# Fitting a two-helix minibinder to a Frankia DUF6457 protein

The starting design is a 63-residue minibinder whose two helices lie against a largely helical target, a DUF6457 domain-containing protein from Frankia. All structures and binding effects here are computed, not measured.

Target: MTMTSAHTPPPGDSPPPGGGGDVLDRWLAQVGAELGLEMTGVDVAAILDLTRDVAHGVARPAAPLTAFLVGLAAGRDAAVGGTDTVAAVRAVTAAVHGLLDRRAVLDRRADETAQPIRPGPASSR

Starting design: DDDDEIERLIKAAGELMDAAMELALNDDDGGDDDDDEIEVIILTLFLYGFKLWKLLYKKKKKK

Modelled complex:
Amino acid sequence: MTMTSAHTPPPGDSPPPGGGGDVLDRWLAQVGAELGLEMTGVDVAAILDLTRDVAHGVARPAAPLTAFLVGLAAGRDAAVGGTDTVAAVRAVTAAVHGLLDRRAVLDRRADETAQPIRPGPASSR
Amino acid sequence: DDDDEIERLIKAAGELMDAAMELALNDDDGGDDDDDEIEVIILTLFLYGFKLWKLLYKKKKKK
């Protein structure tokens, strides 16, 4: 149900969904500034894509946990190695994506070999 | 002091984590705004993790 002008004057009748990314980019920058963090150039979409992949590939509650751990790891890499924030976030998200990819491959192989009771997943009798 | 700031951040992160996990476990209803709520919390948790390490590193350097 779209109640766009029913209760409020047209408050952003210009294309309302500029993509959730713009709102979330501003949120990241606003909270970052509040915390004294410089998040310019951090790829919000990549972080959200990673957590969505975690939710589907691991478990839905793992998504927020992973987001927090990625922040911890990126903060460590930025502080210790002098790596800028953007590079640190990119590297940590890539590492977690690699973990998910390895898990998906291992799960597929385990599924193919772990069901010998009923021959093969392809009903090979 | 620095210890108080760290404690407040950990407490806030724990509260956000609890809220996000509740949303993830109980979100079978679906809705227009559900993804936005959890995405906001996810990004906030990311920032809190980043900030927490920075505070711990700063405390180590101060001493």
């Amino acid at each position: 149900m779209t109640m766009t002008s029913a209760h409020t004057p047209p408050p952003g009748d210009s294309p309302p969904p500029g993509g959730g990314g713009d709102v979330l980019d501003r949120w990241l920058a606003q909270v970052g500034a509040e915390l004294g963090l410089e998040m310019t150039g951090v790829d919000v979409a990549a972080i959200l894509d990673l957590t969505r992949d975690v939710a589907h590939g691991v478990a839905r509650p793992a998504a927020p946990l992973t987001a927090f751990l990625v922040g911890l790891a990126a903060g460590r890499d930025a502080a210790v190695g002098g790596t800028d924030t953007v590079a640190a976030v990119r590297a940590v998200t890539a590492a977690v994506h690699g973990l998910l990819d390895r898990r998906a491959v291992l799960d597929r192989r385990a599924d193919e070999t772990a069901q010998p009771i009923r021959p093969g997943p392809a009903s090979s009798r | 002091d620095d210890d108080d700031e760290i404690e407040r951040l950990i407490k806030a992160a724990g509260e956000l984590m609890d809220a996000a996990m509740e949303l993830a476990l109980n979100d079978d209803d679906g809705g227009d705004d559900d993804d936005d709520e959890i995405e906001v919390i996810i990004l906030t948790l990311f920032l809190y993790g980043f900030k927490l390490w920075k505070l711990l590193y700063k405390k180590k350097k101060k001493k």

The binder's first helix rests on target Arg60, Pro61, Pro64, Leu65 and Phe68. Its second covers a broad, mostly nonpolar surface, with binder Phe46 and Phe50 each touching many target residues. Every variant changes three binder positions and is compared with the parent, the best design so far.

1. What happens with Glu39Ala, Leu45Tyr and Leu47Ala? Glu39 forms a salt bridge with target Arg52, Leu45 touches target Pro64 and Phe68, and Leu47 meets target Leu28, Val31 and Met39. Prediction: The variant is computed to be strongly unfavorable. The bridge disappears, and Ala47 reaches only Val31. Tyr45 keeps leucine's partners, but binder Met17 loses Pro64, suggesting that the ring disturbs the first helix.

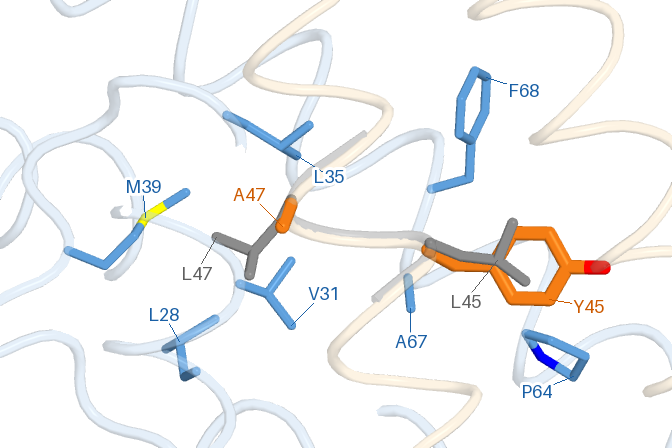
Leu47Ala and Leu45Tyr near target Leu28, Val31, Pro64 and Phe68, with old side chains gray, new ones orange and target residues blue. In every panel, a dashed line is a polar contact in that particular model; some don't hold up in repeat predictions, and the text doesn't count them.

2. How do Leu25Val, Leu43Phe and Phe46Met fare? Leu25 touches target Pro61, Leu43 sits against target Leu24, Val44, Ile47 and Leu48, and Phe46 spans target Leu28, Ile47, Ala67, Val70, Gly71 and Val89. Prediction: Together they are computed to be unfavorable. Val25 only grazes Pro61, Phe43 finds no new partner, and Met46 keeps just Ile47 and Ala67. Any of the three could be responsible.

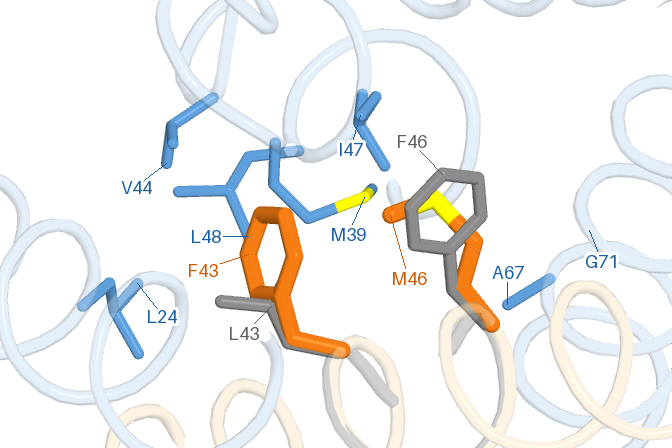
Phe46Met and Leu43Phe beside target Leu24, Val44, Ile47 and Ala67.

3. What follows from Glu39Lys, Tyr48Phe and Lys51Arg? Glu39 pairs with target Arg52, Tyr48 touches target Leu35, and Lys51 hydrogen-bonds to that leucine's backbone. Prediction: The effect is computed to be neutral. Phe48 and Arg51 preserve the old contacts, as conservative substitutions often do. Lys39 loses the salt bridge but still lies against target Leu24 and Leu48, so the bridge appears dispensable.

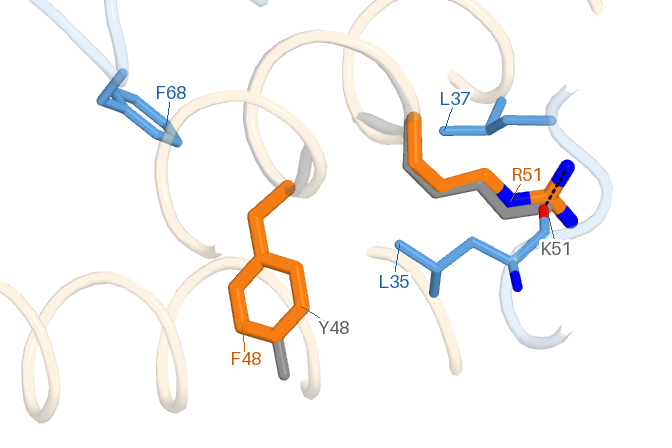
Lys51Arg and Tyr48Phe with target Leu35, Leu37 and Phe68.

4. What about Ala20Val, Phe46Tyr and Lys51Glu? Ala20 rests on target Pro64, Phe46 occupies the nonpolar patch around target Val70, and Lys51 bonds to the target backbone at Leu35. Prediction: This combination is computed to be strongly unfavorable. No reliable binding arrangement emerges, so there are no contacts to interpret. Chemically, valine adds bulk, tyrosine brings a hydroxyl into oily surroundings, and glutamate cannot donate lysine's hydrogen bond.

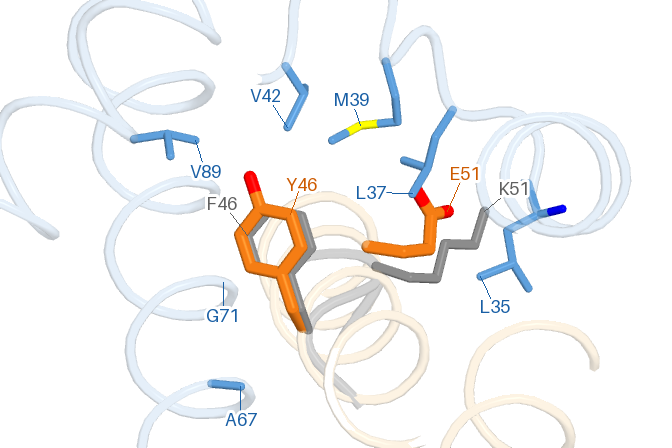
Phe46Tyr and Lys51Glu near target Leu35, Leu37, Ala67 and Val89.

5. How does the interface respond to Leu47His, Gly49Ile and Phe50Asn? Leu47 contacts target Leu28, Val31 and Met39, while Gly49 skims target Phe68, Gly71 and Leu72. Phe50 reaches from target Leu37 to Thr85. Prediction: The outcome is computed to be strongly unfavorable, and the binder cannot be placed with confidence. Two polar groups facing a hydrophobic surface, plus bulk where glycine had none, are plausible causes.

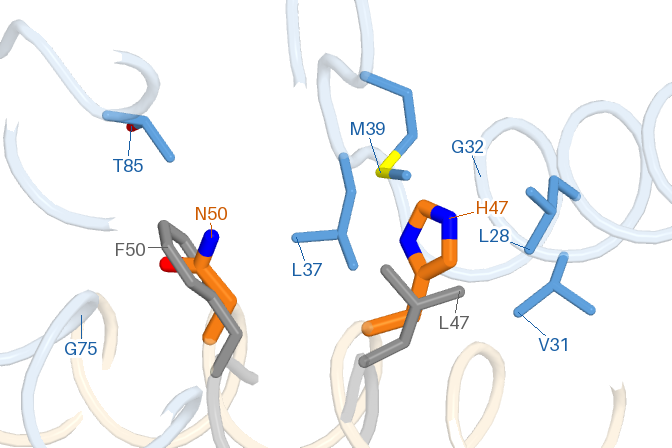
Phe50Asn and Leu47His among target Leu28, Val31, Leu37 and Met39.

6. What if Leu25Val and Leu43Phe accompany Leu47Ile? The original leucines touch target Pro61, the patch around target Val44, and target Leu28, Val31 and Met39, respectively. Prediction: The set is computed to be unfavorable. Val25 again nearly loses Pro61, Phe43 keeps only Val44 and Ile47, and Ile47 of the binder misses Met39. Suspicion falls on the pair shared with variant 2, though neither substitution is isolated.

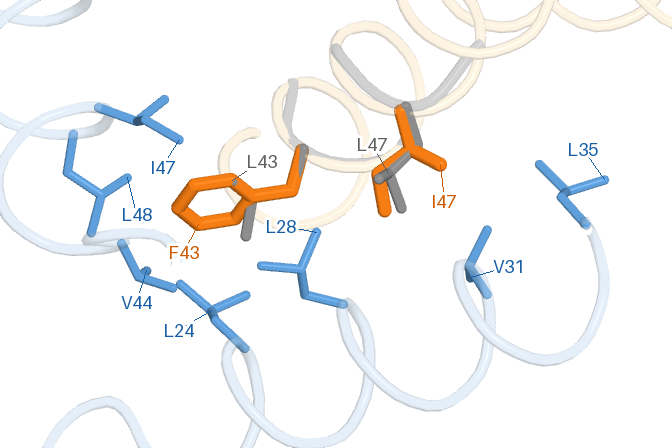
Leu43Phe and Leu47Ile with target Leu24, Leu28, Val31 and Val44.

7. Where do Glu39Lys, Val40Met and Phe50Ile lead? Glu39 bridges to target Arg52, and Val40 touches target Trp27. Phe50 contacts target Leu37, Met39, Gly71, Ala74, Gly75, Ala78 and Thr85. Prediction: The variant is computed to be about equal to the parent. The salt bridge goes, while the Met40 backbone gains a hydrogen bond to Trp27. Ile50 retains Leu37, Met39 and Gly71, including a backbone hydrogen bond with that glycine, so an aromatic ring seems unnecessary here.

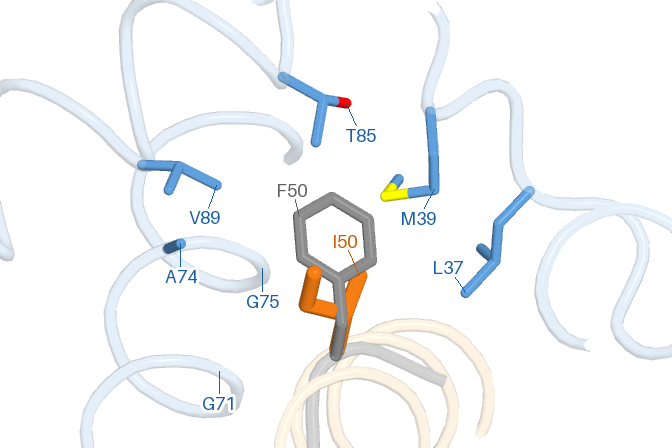
Phe50Ile beside target Leu37, Met39, Gly71 and Thr85.

8. What comes of Ala20Val, Met21Val and Lys51Trp? Ala20 and Met21 rest on target Pro64 and Pro61, and Lys51 touches target Leu35 and Leu37. Prediction: These substitutions are computed to be strongly unfavorable. Val21 shifts to target Leu65, binder Ala24 leaves target Arg60, and Trp51 loses both Leu37 and the hydrogen bond to Leu35. The branched valines may unseat the first helix, although tryptophan could share the blame.

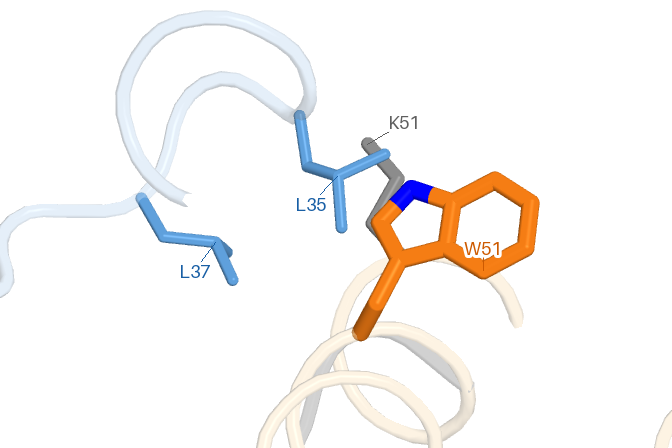
Lys51Trp next to target Leu35 and Leu37.

9. What do Leu47Val, Phe50Ile and Trp53Ala do? Leu47 touches target Leu28, Val31 and Met39, Phe50 spreads around target Gly71, and Trp53 lies over target Leu72, Gly75 and Arg76. Prediction: The trio is computed to be favorable and becomes the new parent. Val47 keeps Leu28 and Val31, Ile50 holds Leu37, Gly71 and Thr85, and Ala53 retains all of tryptophan's partners. Binder Lys54 now touches Gly75 and hydrogen-bonds to Thr85. Smaller side chains may let the helix settle closer.

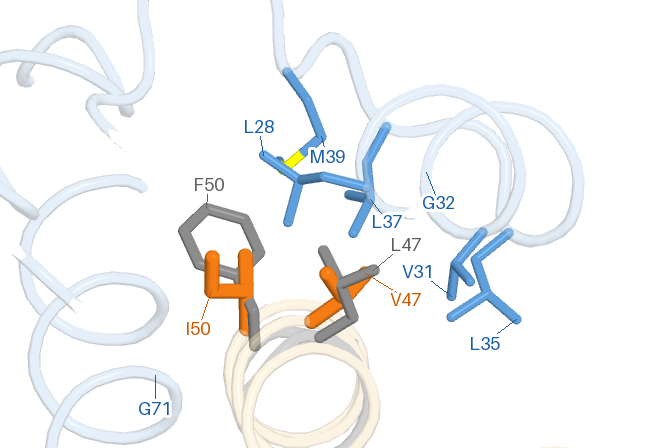
Phe50Ile and Leu47Val with target Leu28, Val31, Leu37 and Gly71.

10. How do Phe46Tyr, Ala53Val and Lys54Tyr compare? Phe46 sits by target Val70 and Val89, Ala53 faces target Gly75, and Lys54 bonds to target Thr85. Prediction: The change is computed to be unfavorable. Tyr46 adds target Met39 and Val53 keeps alanine's partners, but Tyr54 moves to target Ala79 and binder Ile50 loses Thr85. The missing hydrogen bond or a hydroxyl in nonpolar surroundings could explain the cost.

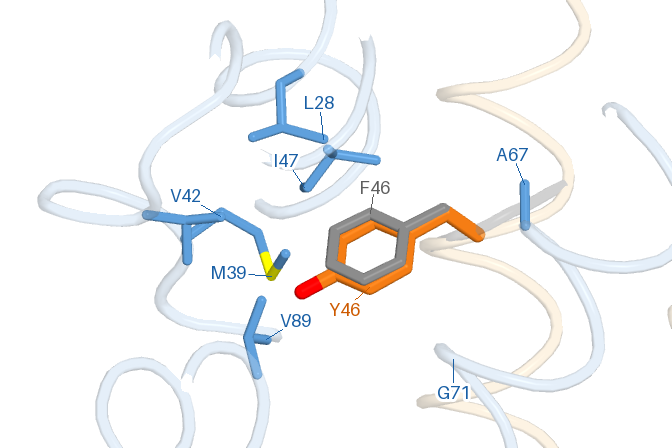
Phe46Tyr among target Leu28, Met39, Val42 and Val89.

11. What is the effect of Ala20Phe, Phe46Leu and Gly49Tyr? Ala20 touches target Pro64, Phe46 covers the patch around target Val70, and Gly49 lightly brushes target Phe68. Prediction: The result is computed to be strongly unfavorable. Leu46 keeps target Ile47, Ala67 and Val70. Both new rings find extra partners, yet binder Ala13 and Met17 lose Phe68. Added bulk at positions 20 and 49 probably pushes the first helix away.

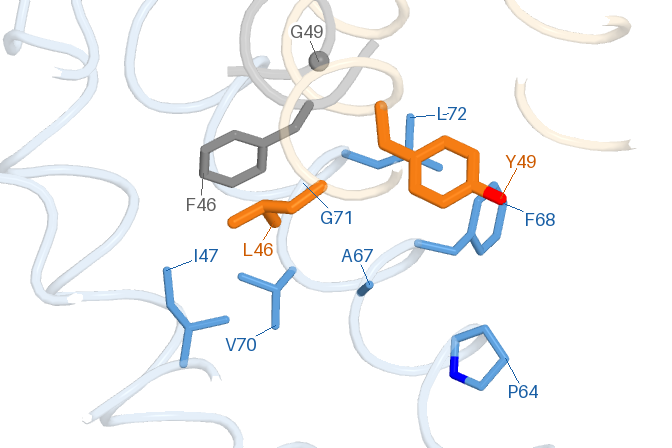
Phe46Leu and Gly49Tyr near target Ile47, Ala67, Phe68 and Gly71.

12. Do Asp27Ala, Asp29Glu and Thr44Ser matter? In the binder's loop, Asp27 forms a salt bridge with target Arg60, while Asp29 has no lasting partner. Thr44 hydrogen-bonds to target Trp27. Prediction: Their combined effect is computed to be neutral. Serine's hydroxyl preserves the hydrogen bond, and Glu29 stays free. Ala27 gives up the bridge, which may be too exposed to contribute much.

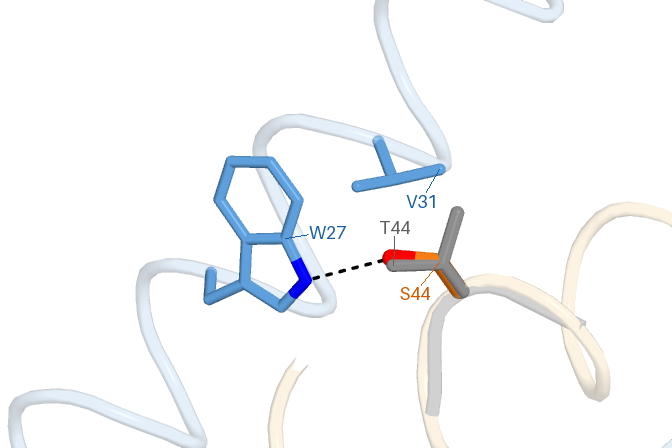
Thr44Ser beside target Trp27 and Val31.

13. What happens with Asp35Arg, Leu52Phe and Lys61Arg? Of the old residues, only Leu52 steadily contacts the target, at Leu72. Prediction: The variant is computed to be unfavorable. Phe52 keeps Leu72, Arg35 stays free, and Arg61 bonds to the backbone of target Ala79. Binder Ala13 and Ala24 lose target Phe68 and Pro61, respectively, but the contacts reveal no clear cause.

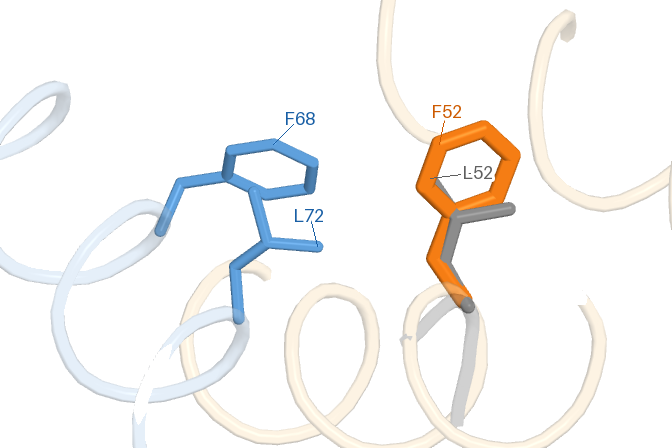
Leu52Phe with target Phe68 and Leu72.

14. How about Ala24Lys, Leu52Phe and Tyr57Pro? Ala24 touches target Arg60 and Pro61, Leu52 meets target Leu72, and Tyr57 lies against target Arg76 and Val80. Prediction: This set is computed to be unfavorable. Phe52 adds target Phe68, but Lys24 puts a positive charge near Arg60, and Pro57 loses steady contact. Charge repulsion and proline's disruption of the helix are both plausible reasons.

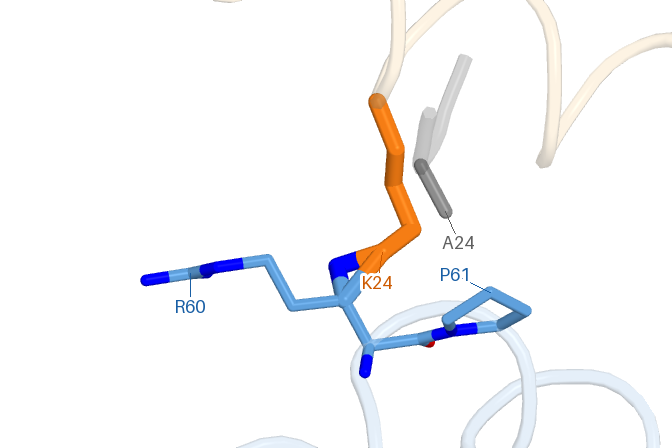
Ala24Lys next to target Arg60 and Pro61.

15. What results from Asp1Ser, Asp27Ala and Phe46Leu? Asp1 has no stable target contact, Asp27 pairs with target Arg60, and Phe46 touches a nonpolar patch extending from target Leu28 to Val89. Prediction: The combination is computed to be favorable and is carried forward as the parent. Ser1 remains free, Ala27 hardly reaches Arg60, and Leu46 keeps target Ile47, Val70 and Gly71. The contacts do not explain the gain, though leucine's fit or the removal of two negative charges might. Phe46Leu now looks an unlikely main culprit in variant 11.

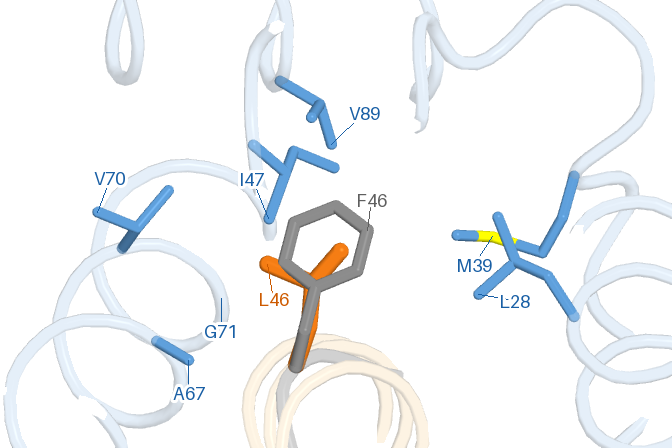
Phe46Leu among target Ile47, Ala67, Val70 and Gly71.

16. Where do Val40Lys, Leu46Ile and Val47Pro take the design? Val40 touches target Trp27, Leu46 meets target Ile47, Val70 and Gly71, and Val47 contacts target Leu28 and Val31. Prediction: They are computed to be unfavorable. Lys40 keeps Trp27, while Ile46 trades Val70 and Gly71 for Ala67. Pro47 adds target Met39, but proline lacks a backbone hydrogen-bond donor and may distort the helix.

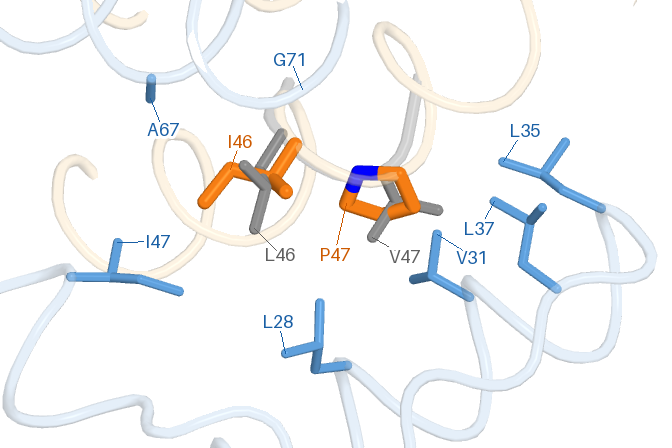
Val47Pro and Leu46Ile near target Leu28, Val31, Ile47 and Ala67.

17. What do Glu7Ser, Gly31Asp and Tyr57His change? Glu7 and Gly31 have no regular target partners, and Tyr57 rests on target Ala79 and Val80. Prediction: The variant is computed to be roughly neutral, so the parent stays. Ser7 and Asp31 remain uninvolved, and His57 keeps both contacts, suggesting that either ring suits this edge of the interface.

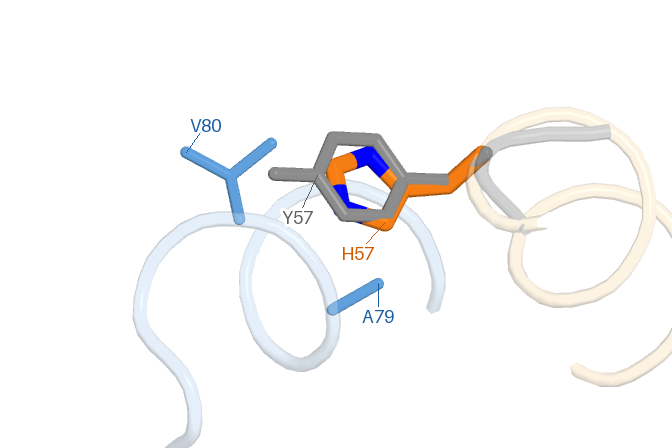
Tyr57His beside target Ala79 and Val80.

18. How do Ala20Gln, Leu43Ile and Leu45Tyr fare? Ala20 touches target Pro64, Leu43 meets target Leu24, Val44 and Leu48, and Leu45 lies on Pro64 and target Phe68. Prediction: Together they are computed to be strongly unfavorable. Gln20 keeps Pro64, Ile43 swaps Leu24 and Leu48 for target Trp27 and Leu28, and Tyr45 adds target Ala67. Binder Met17 loses Pro64, as in variant 1, which points to crowding around that proline.

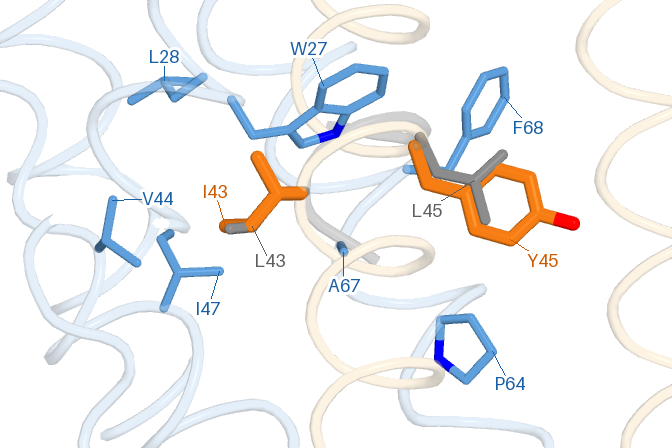
Leu43Ile and Leu45Tyr with target Trp27, Val44, Pro64 and Phe68.

The best design overall is variant 15, which carries Asp1Ser, Asp27Ala, Phe46Leu, Leu47Val, Phe50Ile and Trp53Ala. It is predicted to bind better than the start, and its interface is modelled with confidence.

Final design: SDDDEIERLIKAAGELMDAAMELALNADDGGDDDDDEIEVIILTLLVYGIKLAKLLYKKKKKK

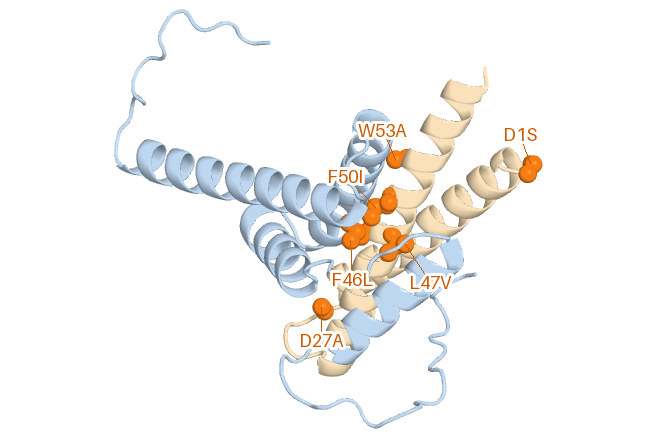
The whole final complex, with the target pale blue, the binder pale orange and side chains that differ from the start as orange spheres.

What does this target want? Because substitutions came in threes, each preference is an inference. The predictions favor a second helix with moderately sized aliphatic side chains: Leu43, Leu45, Leu46, Val47 and Ile50, followed by a small Ala53. Around this core they favor hydrogen-bonding groups at binder position 44 (threonine or serine) for target Trp27, at 51 (lysine or arginine) for the target's Leu35 backbone, and at 54 (lysine) for target Thr85. The salt bridges to target Arg52 and Arg60 appear optional.

On the first helix, the predictions favor keeping Met17, Met21 and the small Ala20 and Ala24 against the target stretch from Arg60 to Phe68. They argue against extra bulk at binder positions 20, 45 and 49, phenylalanine at 43 or 52, polar groups at 46, 47 and 50, positive charge beside target Arg60, and proline in the second helix.